Q: Which surface of the target, a DUF3775 domain-containing protein from Roseobacteraceae, does this nanobody cover?

Target sequence: MTDSRKNSEPITRGIVNALTAAEGVVAAFANAERAGVLNEEQFEHLSNLRRGELSAENFSRDWIATLRDLASSLEPAILGETQTWFVHDECDMSGGHEESATTEQGDALIWLRSSFKNLADRLSDVVKLQNAEELARELKK

Starting nanobody: QVQLQESGGGLVQAGGSLRLSCAASGSSSSFAIMGWYRQAPGKQREFVAISIRTTTYYAGSVKGRFTISRDNAKNTVYLQMNSLEPEDTAVYYCNVETIRDEYWGQGTQVTVSA

The predicted pose of the binder on its target:
Amino acid sequence: MTDSRKNSEPITRGIVNALTAAEGVVAAFANAERAGVLNEEQFEHLSNLRRGELSAENFSRDWIATLRDLASSLEPAILGETQTWFVHDECDMSGGHEESATTEQGDALIWLRSSFKNLADRLSDVVKLQNAEELARELKK
Amino acid sequence: QVQLQESGGGLVQAGGSLRLSCAASGSSSSFAIMGWYRQAPGKQREFVAISIRTTTYYAGSVKGRFTISRDNAKNTVYLQMNSLEPEDTAVYYCNVETIRDEYWGQGTQVTVSA
């Protein structure tokens, strides 16, 4: 059965999902760039992605690890964009609690972190499908 | 801890419309990002839409047909789905992301018949 939407092959569907996730990274990058929250190293990595170095013909395991490392590298910056304060009891040090809210810059970084994780997961899905297909061919031989 | 309750899924004919809702509950919760993902049978989860403050972003395959909105007073995010096609058939998941944590709903089934 032929489907005009080309969803008959699992690996092809996986690649389409990864390309959709890459579009999400580009959008999150543009938003983070507008918010002024990227350092020079992050900007260089994302500029390479924008130029299409993560195209369908360039998928690799190295990009999965790179994206996960990029997501993890954002955690200190995200915490630094949290407005936090401590509410103390007026009788000095008898107790208290912490309250927090996100900034616009923090929200941009959280989106970027989410986009990196999603793309890494979609690329990982493609690798799993490729490995399963290779194993199936090996078992027939 | 955050609890997500999705609703609004169901069966609809191609060209039809559905509106999904996801209410987030939990004491003192503040959500930076609320969004929707979907997973069709035999496929991997894919991005649909997100709402960040006043910004929205859509997957290309749904742009112009789907609209995300949120009601911050109720901590609820909505997905209005118009011009539905059979390829939109999937389990739709609500996702919220905070400073430190990510939460997923249990999903709601959407089935679009030809």
């Amino acid at each position: 059965m032929t489907d005009s939407r080309k969803n008959s092959e699992p690996i092809t569907r996986g690649i389409v999902n990864a390309l959709t996730a890459a579009e999400g990274v580009v959008a999150a990058f543009a938003n983070a760039e507008r918010a002024g929250v990227l350092n020079e190293e992050q900007f260089e990595h994302l500029s390479n992605l924008r130029r299409g170095e993560l195209s369908a013909e360039n998928f690799s395991r190295d990009w999965i690890a790179t994206l996960r490392d990029l997501a993890s590298s954002l955690e200190p910056a995200i915490l630094g964009e949290t407005q936090t304060w401590f509410v103390h009891d007026e009788c000095d040090m008898s107790g208290g609690h912490e309250e927090s809210a996100t900034t616009e810059q923090g929200d941009a970084l959280i989106w970027l972190r989410s986009s990196f994780k999603n793309l890494a997961d979609r690329l990982s899905d493609v690798v799993k499908l490729q490995n399963a297909e290779e194993l199936a061919r090996e078992l027939k031989k | 801890q955050v609890q997500l309750q999705e609703s609004g899924g169901g069966l609809v004919q191609a060209g039809g419309s559905l509106r999904l809702s996801c209410a987030a509950s939990g004491s003192s919760s503040s959500f930076a990002i609320m969004g929707w993902y979907r997973q069709a049978p035999g496929k991997q989860r894919e991005f649909v839409a997100i709402s960040i403050r006043t910004t929205t972003y859509y997957a290309g395959s749904v742009k112009g047909r789907f609209t995300i909105s949120r009601d911050n007073a109720k901590n609820t995010v909505y997905l209005q789905m118009n011009s539905l096609e059979p390829e939109d058939t999937a389990v739709y998941y609500c996702n919220v992301e905070t400073i430190r944590d990510e939460y997923w709903g249990q999903g709601t089934q959407v089935t679009v018949s030809a």

A: A mostly helical face and the strands beside it. The target's Ile110 and Trp111 form a hydrophobic patch, flanked by its charged Asp107, Arg113 and Lys117. Numbering is sequential along each chain, not an antibody scheme. All structures and binding outcomes here are computed, not measured.

Q: With the starting nanobody as the reference, if we change its alanine 32 to lysine and threonine 55 to isoleucine, do we lose affinity?

A: Yes, predicted affinity falls. In the reference, Ala32 rests on the target's Ile110 and Thr55 on its Trp111. A long, charged lysine may fit poorly there, but the candidate has no reliable pose to inspect.

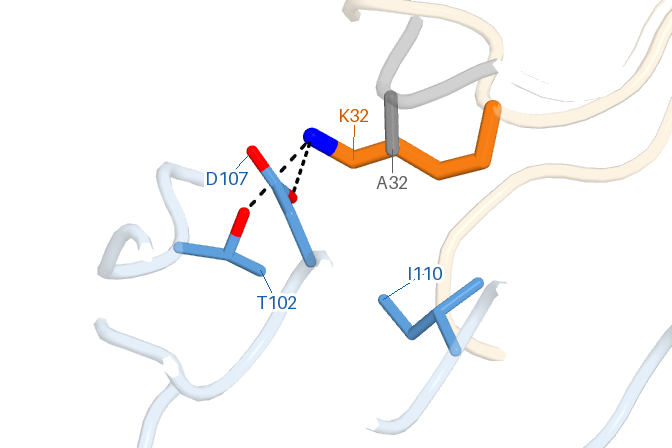
Alanine 32 to lysine near the target's Asp107 and Ile110, with the old side chain gray, the new one orange and target residues blue. Dashes in these pictures mark polar contacts in a single prediction; the text follows the consensus of the predictions, so the two can differ.

Q: Does changing isoleucine 33 to phenylalanine and isoleucine 52 to histidine weaken binding?

A: Yes, it is predicted to. Both isoleucines lie against the target's Trp111, and Ile33 also meets its Ile110. Rigid rings may not fit where branched chains do, though the new placement is uncertain.

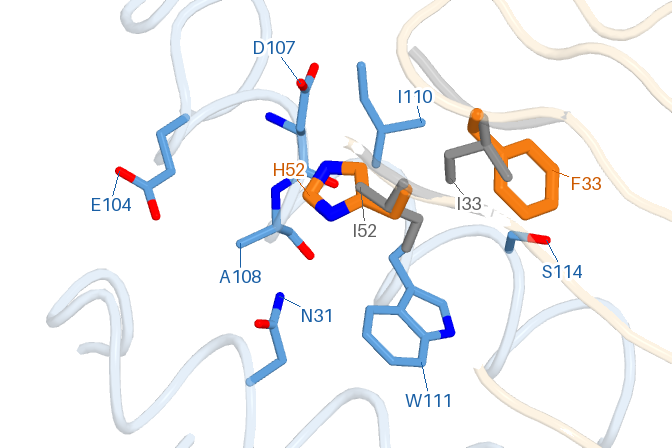
Isoleucine 33 to phenylalanine and isoleucine 52 to histidine, laid onto the reference pose by the target's Ile110 and Trp111.

Q: Do serine 28 to arginine and isoleucine 99 to valine make the association less stable?

A: No, the modelled association becomes more stable. Ser28 has no steady partner, whereas Arg28 reaches the target's His97, packing and hydrogen bonding there. Val99 trades the target's Thr102 for Ile78 and Leu79, keeping Thr82 and a backbone hydrogen bond to Arg113. The binder's Ser29 also gains a bond to the target's Ser100 backbone. Either substitution could be responsible, and both enter the reference.

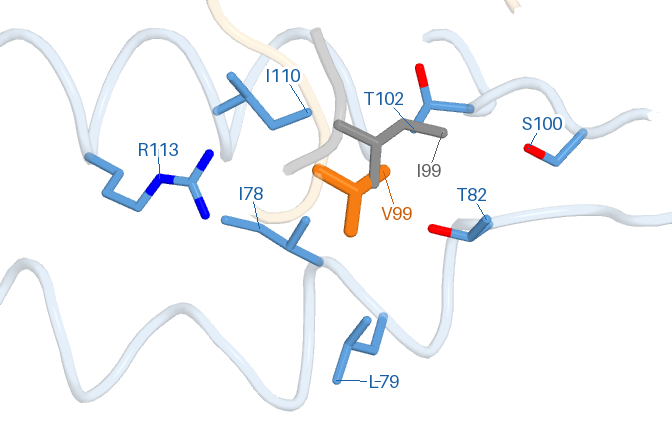
Isoleucine 99 to valine among the target's Ile78, Leu79, Thr82 and Arg113.

Q: Is the candidate with arginine 28 to valine, isoleucine 52 to glycine and valine 99 to serine an improvement or a regression?

A: A large predicted regression, with no dependable pose. Shorter side chains probably give up the reach to the target's His97 and the nonpolar packing on its Trp111, Ile78 and Leu79.

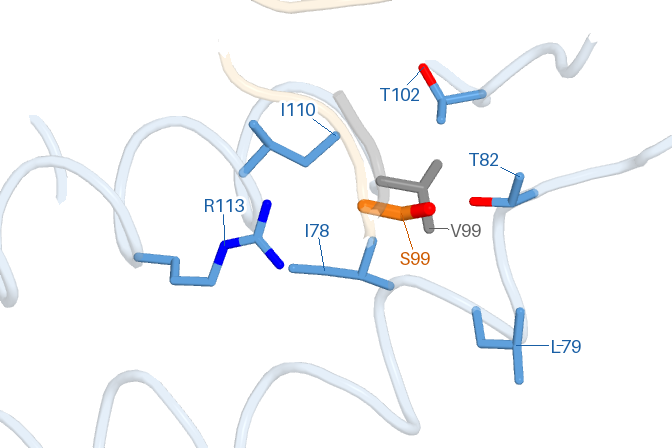
Valine 99 to serine near the target's Ile78, Leu79 and Thr82.

Q: If the reference acquires arginine 28 to serine, isoleucine 52 to glycine and glutamate 97 to leucine, which way does binding move?

A: Downward, the predictions say. Ser28 lets go of the target's His97, and Gly52 of its Trp111. Leu97 still touches the target's Ile110 but cannot form glutamate's salt bridges to Arg113 and Lys117 or its hydrogen bond to Ser114. New bonds elsewhere apparently fail to compensate.

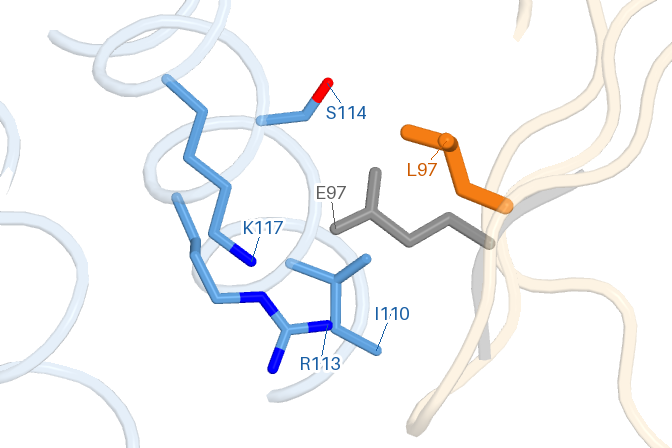
Glutamate 97 to leucine beside the target's Ile110, Arg113, Ser114 and Lys117.

Q: If we change arginine 28 to isoleucine, arginine 53 to lysine and arginine 100 to leucine, do we lose affinity?

A: Yes, predicted affinity falls sharply, and no clear pose emerges. Arg53 forms a salt bridge with the target's Asp107 and bonds to its Thr102 and Thr103 backbone. Lysine keeps the charge but may not span that network. Arg100 only grazes the target, while losing Arg28 could also matter.

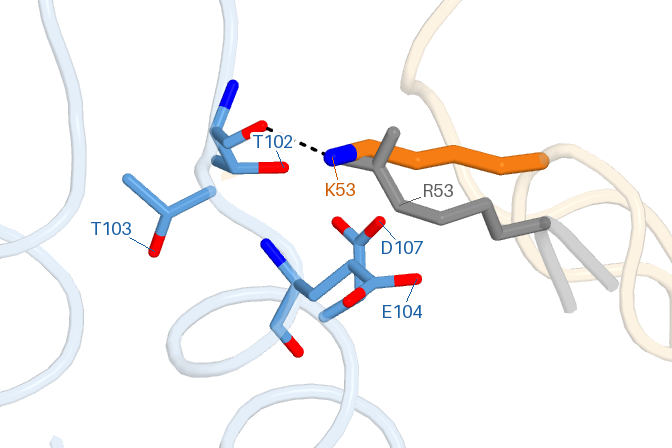
Arginine 53 to lysine by the target's Thr102, Thr103, Glu104 and Asp107.

Q: Does changing arginine 28 to leucine, tyrosine 57 to leucine and glutamate 102 to arginine weaken binding?

A: Yes, greatly, according to a prediction that leaves the pose unresolved. Tyr57 covers the target's Ala27 and Trp111, which leucine may do less well. Arg102 would also bring positive charge near the target's Lys117.

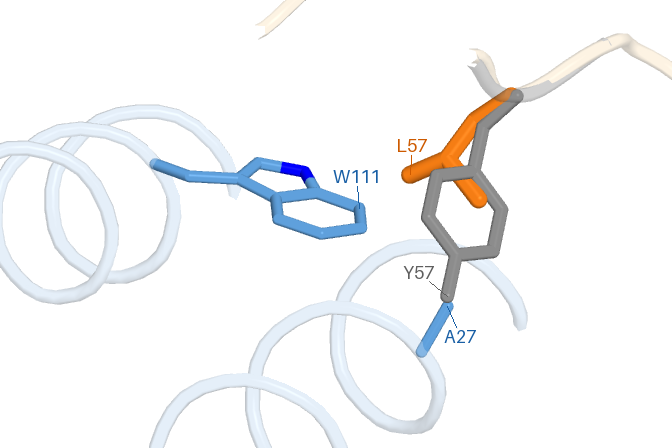
Tyrosine 57 to leucine, laid onto the reference pose by the target's Ala27 and Trp111.

Q: Do arginine 28 to methionine, tyrosine 57 to valine and glutamate 102 to aspartate make the association less stable?

A: Yes, much less stable in the prediction, with no settled pose. Glu102 hardly touches the target, so losing the binder's Tyr57 ring or Arg28 hydrogen bond seems the likelier cause.

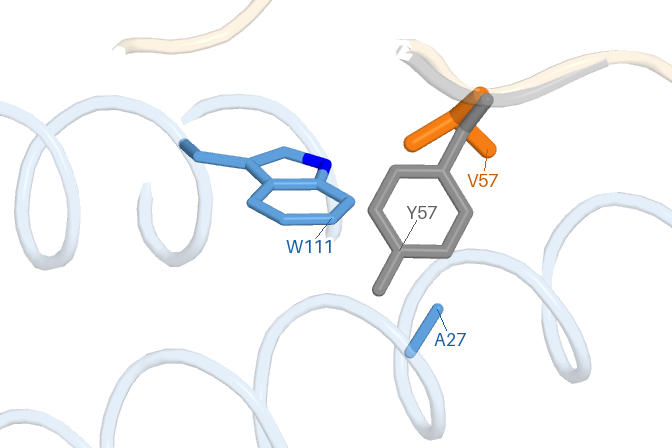
Tyrosine 57 to valine, overlaid on the reference pose near the target's Ala27 and Trp111.

Q: Are alanine 32 to glutamate, threonine 98 to isoleucine and valine 99 to leucine an improvement or a regression?

A: A large predicted regression, lacking a trustworthy pose. Glu32 would place negative charge near the target's Asp107. The binder's Thr98 and Val99 both bond through their backbone to the target's Arg113, and bulkier side chains might disturb that alignment.

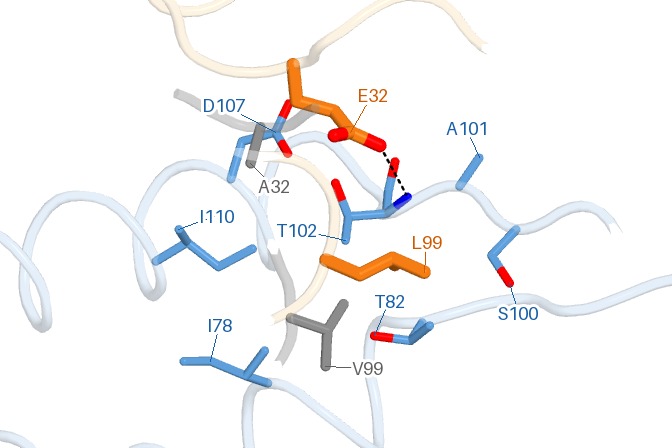
Valine 99 to leucine and alanine 32 to glutamate near the target's Ile78, Thr82, Asp107 and Ile110.

Q: With serine 29 to arginine and isoleucine 50 to threonine, which way does binding move?

A: Most likely downward, by prediction. In the reference, Ser29 hydrogen bonds to the target's Ser100, and Ile50 leans on its Trp111. Both contacts may suffer, but the candidate's placement is too uncertain to tell.

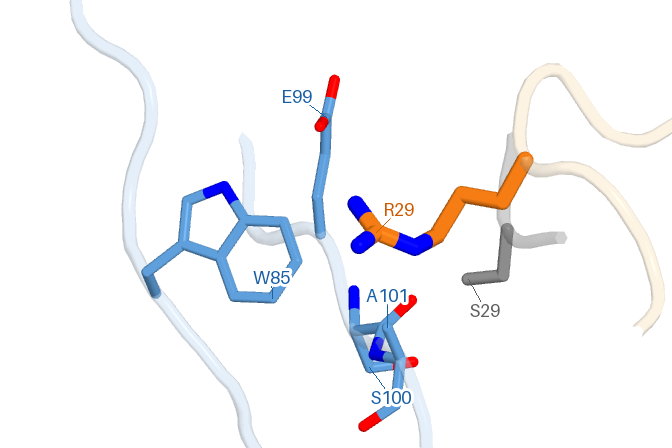
Serine 29 to arginine, laid onto the reference pose by the target's Glu99 and Ser100.

Q: If we change arginine 28 to serine, isoleucine 33 to threonine and glutamate 97 to lysine, do we lose affinity?

A: Yes, predicted affinity drops steeply, with no convincing pose. Lys97 would face the target's Arg113 and Lys117 with like charge, and Thr33 offers its Ile110 and Trp111 less nonpolar surface.

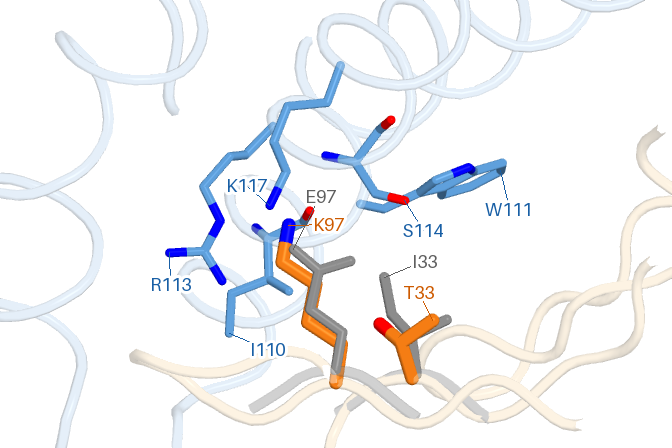
Glutamate 97 to lysine and isoleucine 33 to threonine, overlaid on the reference pose by the target's Ile110, Trp111, Arg113 and Lys117.

Q: Does changing serine 29 to tyrosine, arginine 53 to histidine and tyrosine 57 to valine weaken binding?

A: Yes, predicted binding is far weaker, and the pose is undetermined. Histidine, shorter and mostly neutral, is unlikely to replace Arg53's salt bridge to the target's Asp107. The binder's contacts with the target's Ser100 and Trp111 are also at risk.

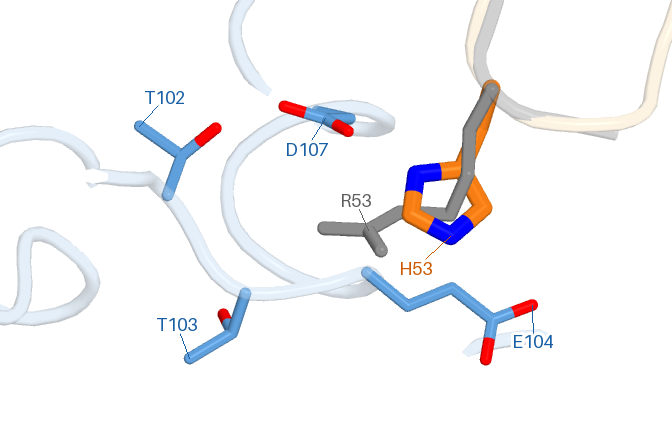
Arginine 53 to histidine, laid onto the reference pose near the target's Thr102, Glu104 and Asp107.

Q: Do serine 30 to methionine, alanine 32 to methionine and threonine 55 to serine make the association less stable?

A: Yes, the computed association is far less stable, with no firm pose. Ser30 just brushes the target's Ser100, and Ala32 sits against its Ile110, so methionines may crowd that edge. Ser55 also lacks a methyl group to offer the target's Trp111.

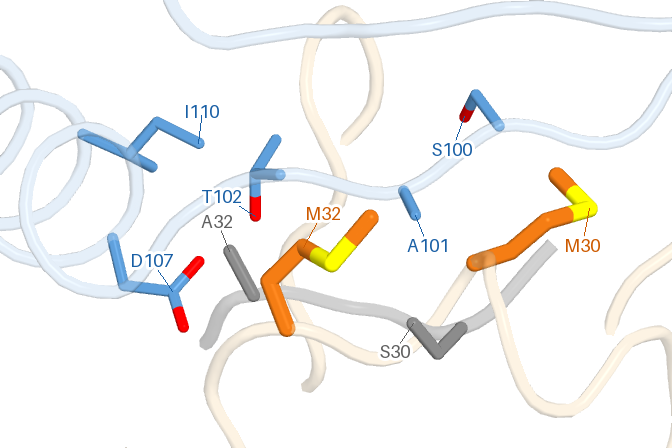
Alanine 32 to methionine and serine 30 to methionine near the target's Ser100, Asp107 and Ile110.

Q: Are threonine 55 to valine, glutamate 97 to proline and glutamate 102 to aspartate an improvement or a regression?

A: A large predicted improvement, and the pose shifts. Pro97 gives up the salt bridges to the target's Arg113 and Lys117 and rests on its Ser114, to which Asp102 now hydrogen bonds. Val55 leaves the target's Trp111, while the binder's framework Phe47 gains packing on the target's Glu23 and Gly24. Proline may stiffen CDR3 in a helpful shape, but no substitution is isolated. All three enter the reference.

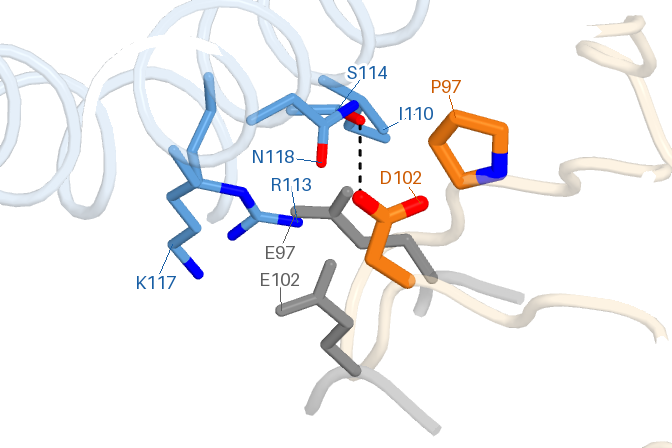
Glutamate 97 to proline and glutamate 102 to aspartate by the target's Arg113, Ser114 and Lys117.

Q: If the reference acquires proline 97 to isoleucine, threonine 98 to valine and valine 99 to histidine, which way does binding move?

A: Steeply downward in the prediction, without a credible pose. This stretch holds the backbone bonds to the target's Arg113. Removing proline may loosen it, and histidine may not fit valine's place against the target's Thr82 and Ile110.

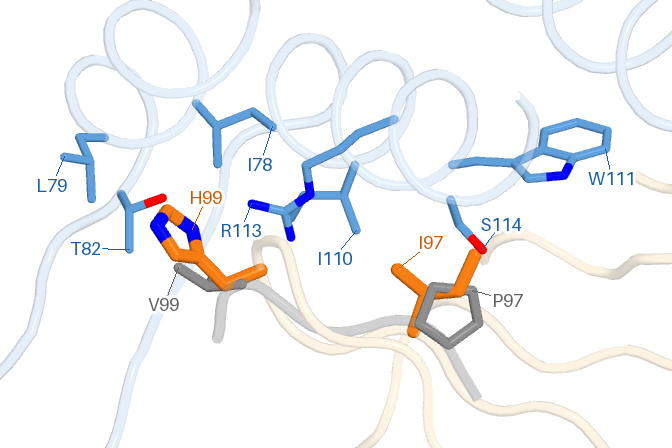
Valine 99 to histidine and proline 97 to isoleucine, overlaid on the reference pose by the target's Thr82, Ile110, Arg113 and Ser114.

Q: If we change isoleucine 50 to tyrosine, tyrosine 57 to phenylalanine and proline 97 to leucine, do we lose affinity?

A: Yes, predicted affinity falls a long way, although all three new side chains touch the target's Trp111. Phe57 lacks the hydroxyl that bonds to the target's Asn31. The binder's Ile33 also loses contact with that tryptophan, suggesting that added bulk displaces existing packing.

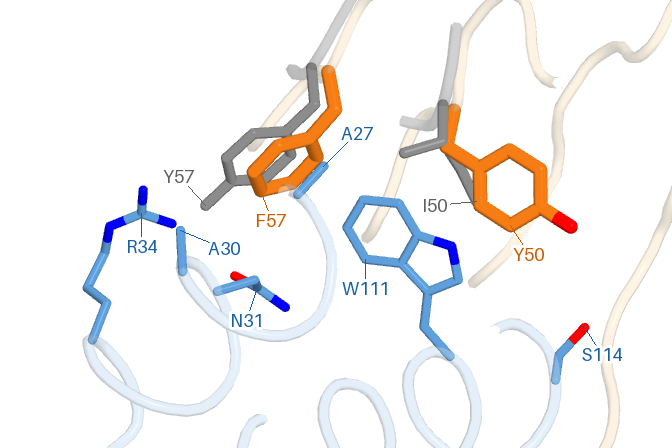
Tyrosine 57 to phenylalanine and isoleucine 50 to tyrosine around the target's Ala27, Asn31 and Trp111.

Q: On the current reference, does changing serine 29 to arginine and isoleucine 50 to threonine weaken binding?

A: No, predicted binding looks unaffected, so the reference stays. Ser29 now only skims the target's Ser100, whereas Arg29 bonds to that backbone and forms a salt bridge with the target's Glu99. Thr50 still meets the target's Trp111. This pair hurts the earlier reference, perhaps because Ser29 has a hydrogen bond to lose there.

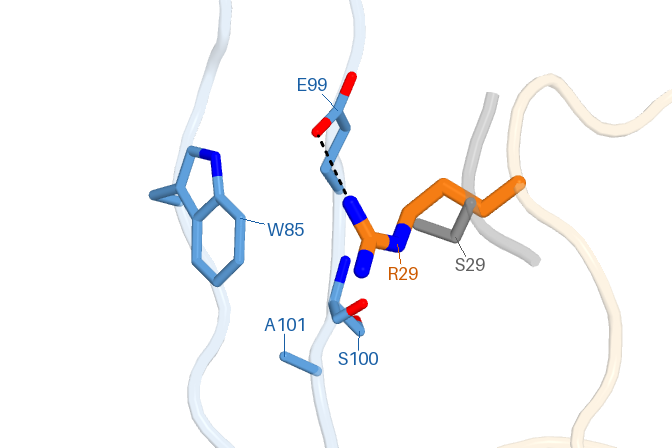
Serine 29 to arginine beside the target's Glu99 and Ser100.

Q: Do serine 29 to valine and tyrosine 57 to tryptophan make the association less stable?

A: Yes, much less stable as modelled, and the binder sits differently. Val29 has no lasting contact. Trp57 leaves tyrosine's partners, the target's Ala27, Asn31 and Trp111, for others including Ile15, Phe59 and Val126. The larger ring may not fit the original site.

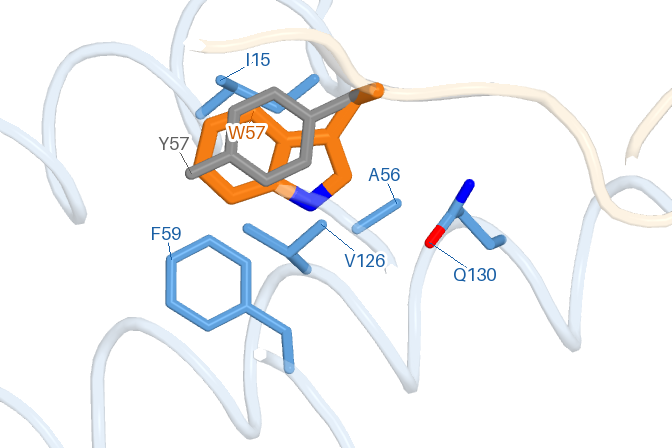
Tyrosine 57 to tryptophan, with the old binder laid onto the new pose near the target's Ile15, Phe59 and Val126.

Q: Which design comes out best overall?

A: The one carrying serine 28 to arginine, threonine 55 to valine, glutamate 97 to proline, isoleucine 99 to valine and glutamate 102 to aspartate. It is predicted to bind far better than the start, with moderate confidence in its interface.

Final nanobody: QVQLQESGGGLVQAGGSLRLSCAASGSRSSFAIMGWYRQAPGKQREFVAISIRTVTYYAGSVKGRFTISRDNAKNTVYLQMNSLEPEDTAVYYCNVPTVRDDYWGQGTQVTVSA

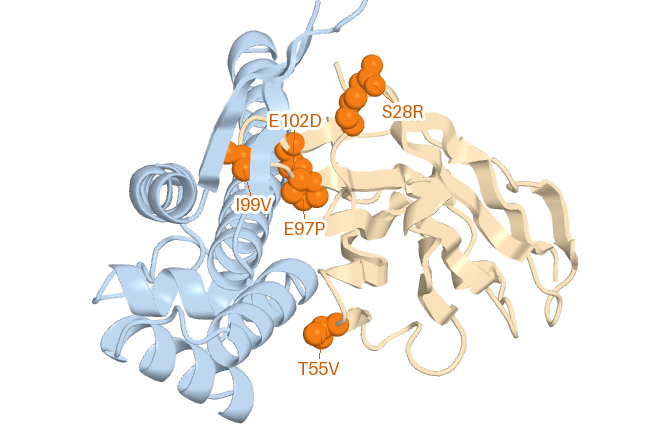
The final complex, with the target pale blue, the binder pale orange and side chains that differ from the start as orange spheres.

Q: What does this target want from a binder?

A: The predictions favor surrounding the target's Trp111 with the binder's Ile33, Phe47, Ile50, Ile52 and Tyr57, whose hydroxyl also reaches the target's Asn31. They favor binder Arg53 against the target's Asp107, and binder Arg28 against its His97. In CDR3, they favor Pro97 and Asp102 at the target's Ser114, with Thr98 and a compact Val99 bonding through their backbone to its Arg113. Salt bridges from binder position 97 appear dispensable.

They disfavor long side chains at binder position 32, added rings at 33, 50 or 52, glycine at 52, and replacing Arg53 or Tyr57. Because the substitutions come in groups, each of these preferences is an inference.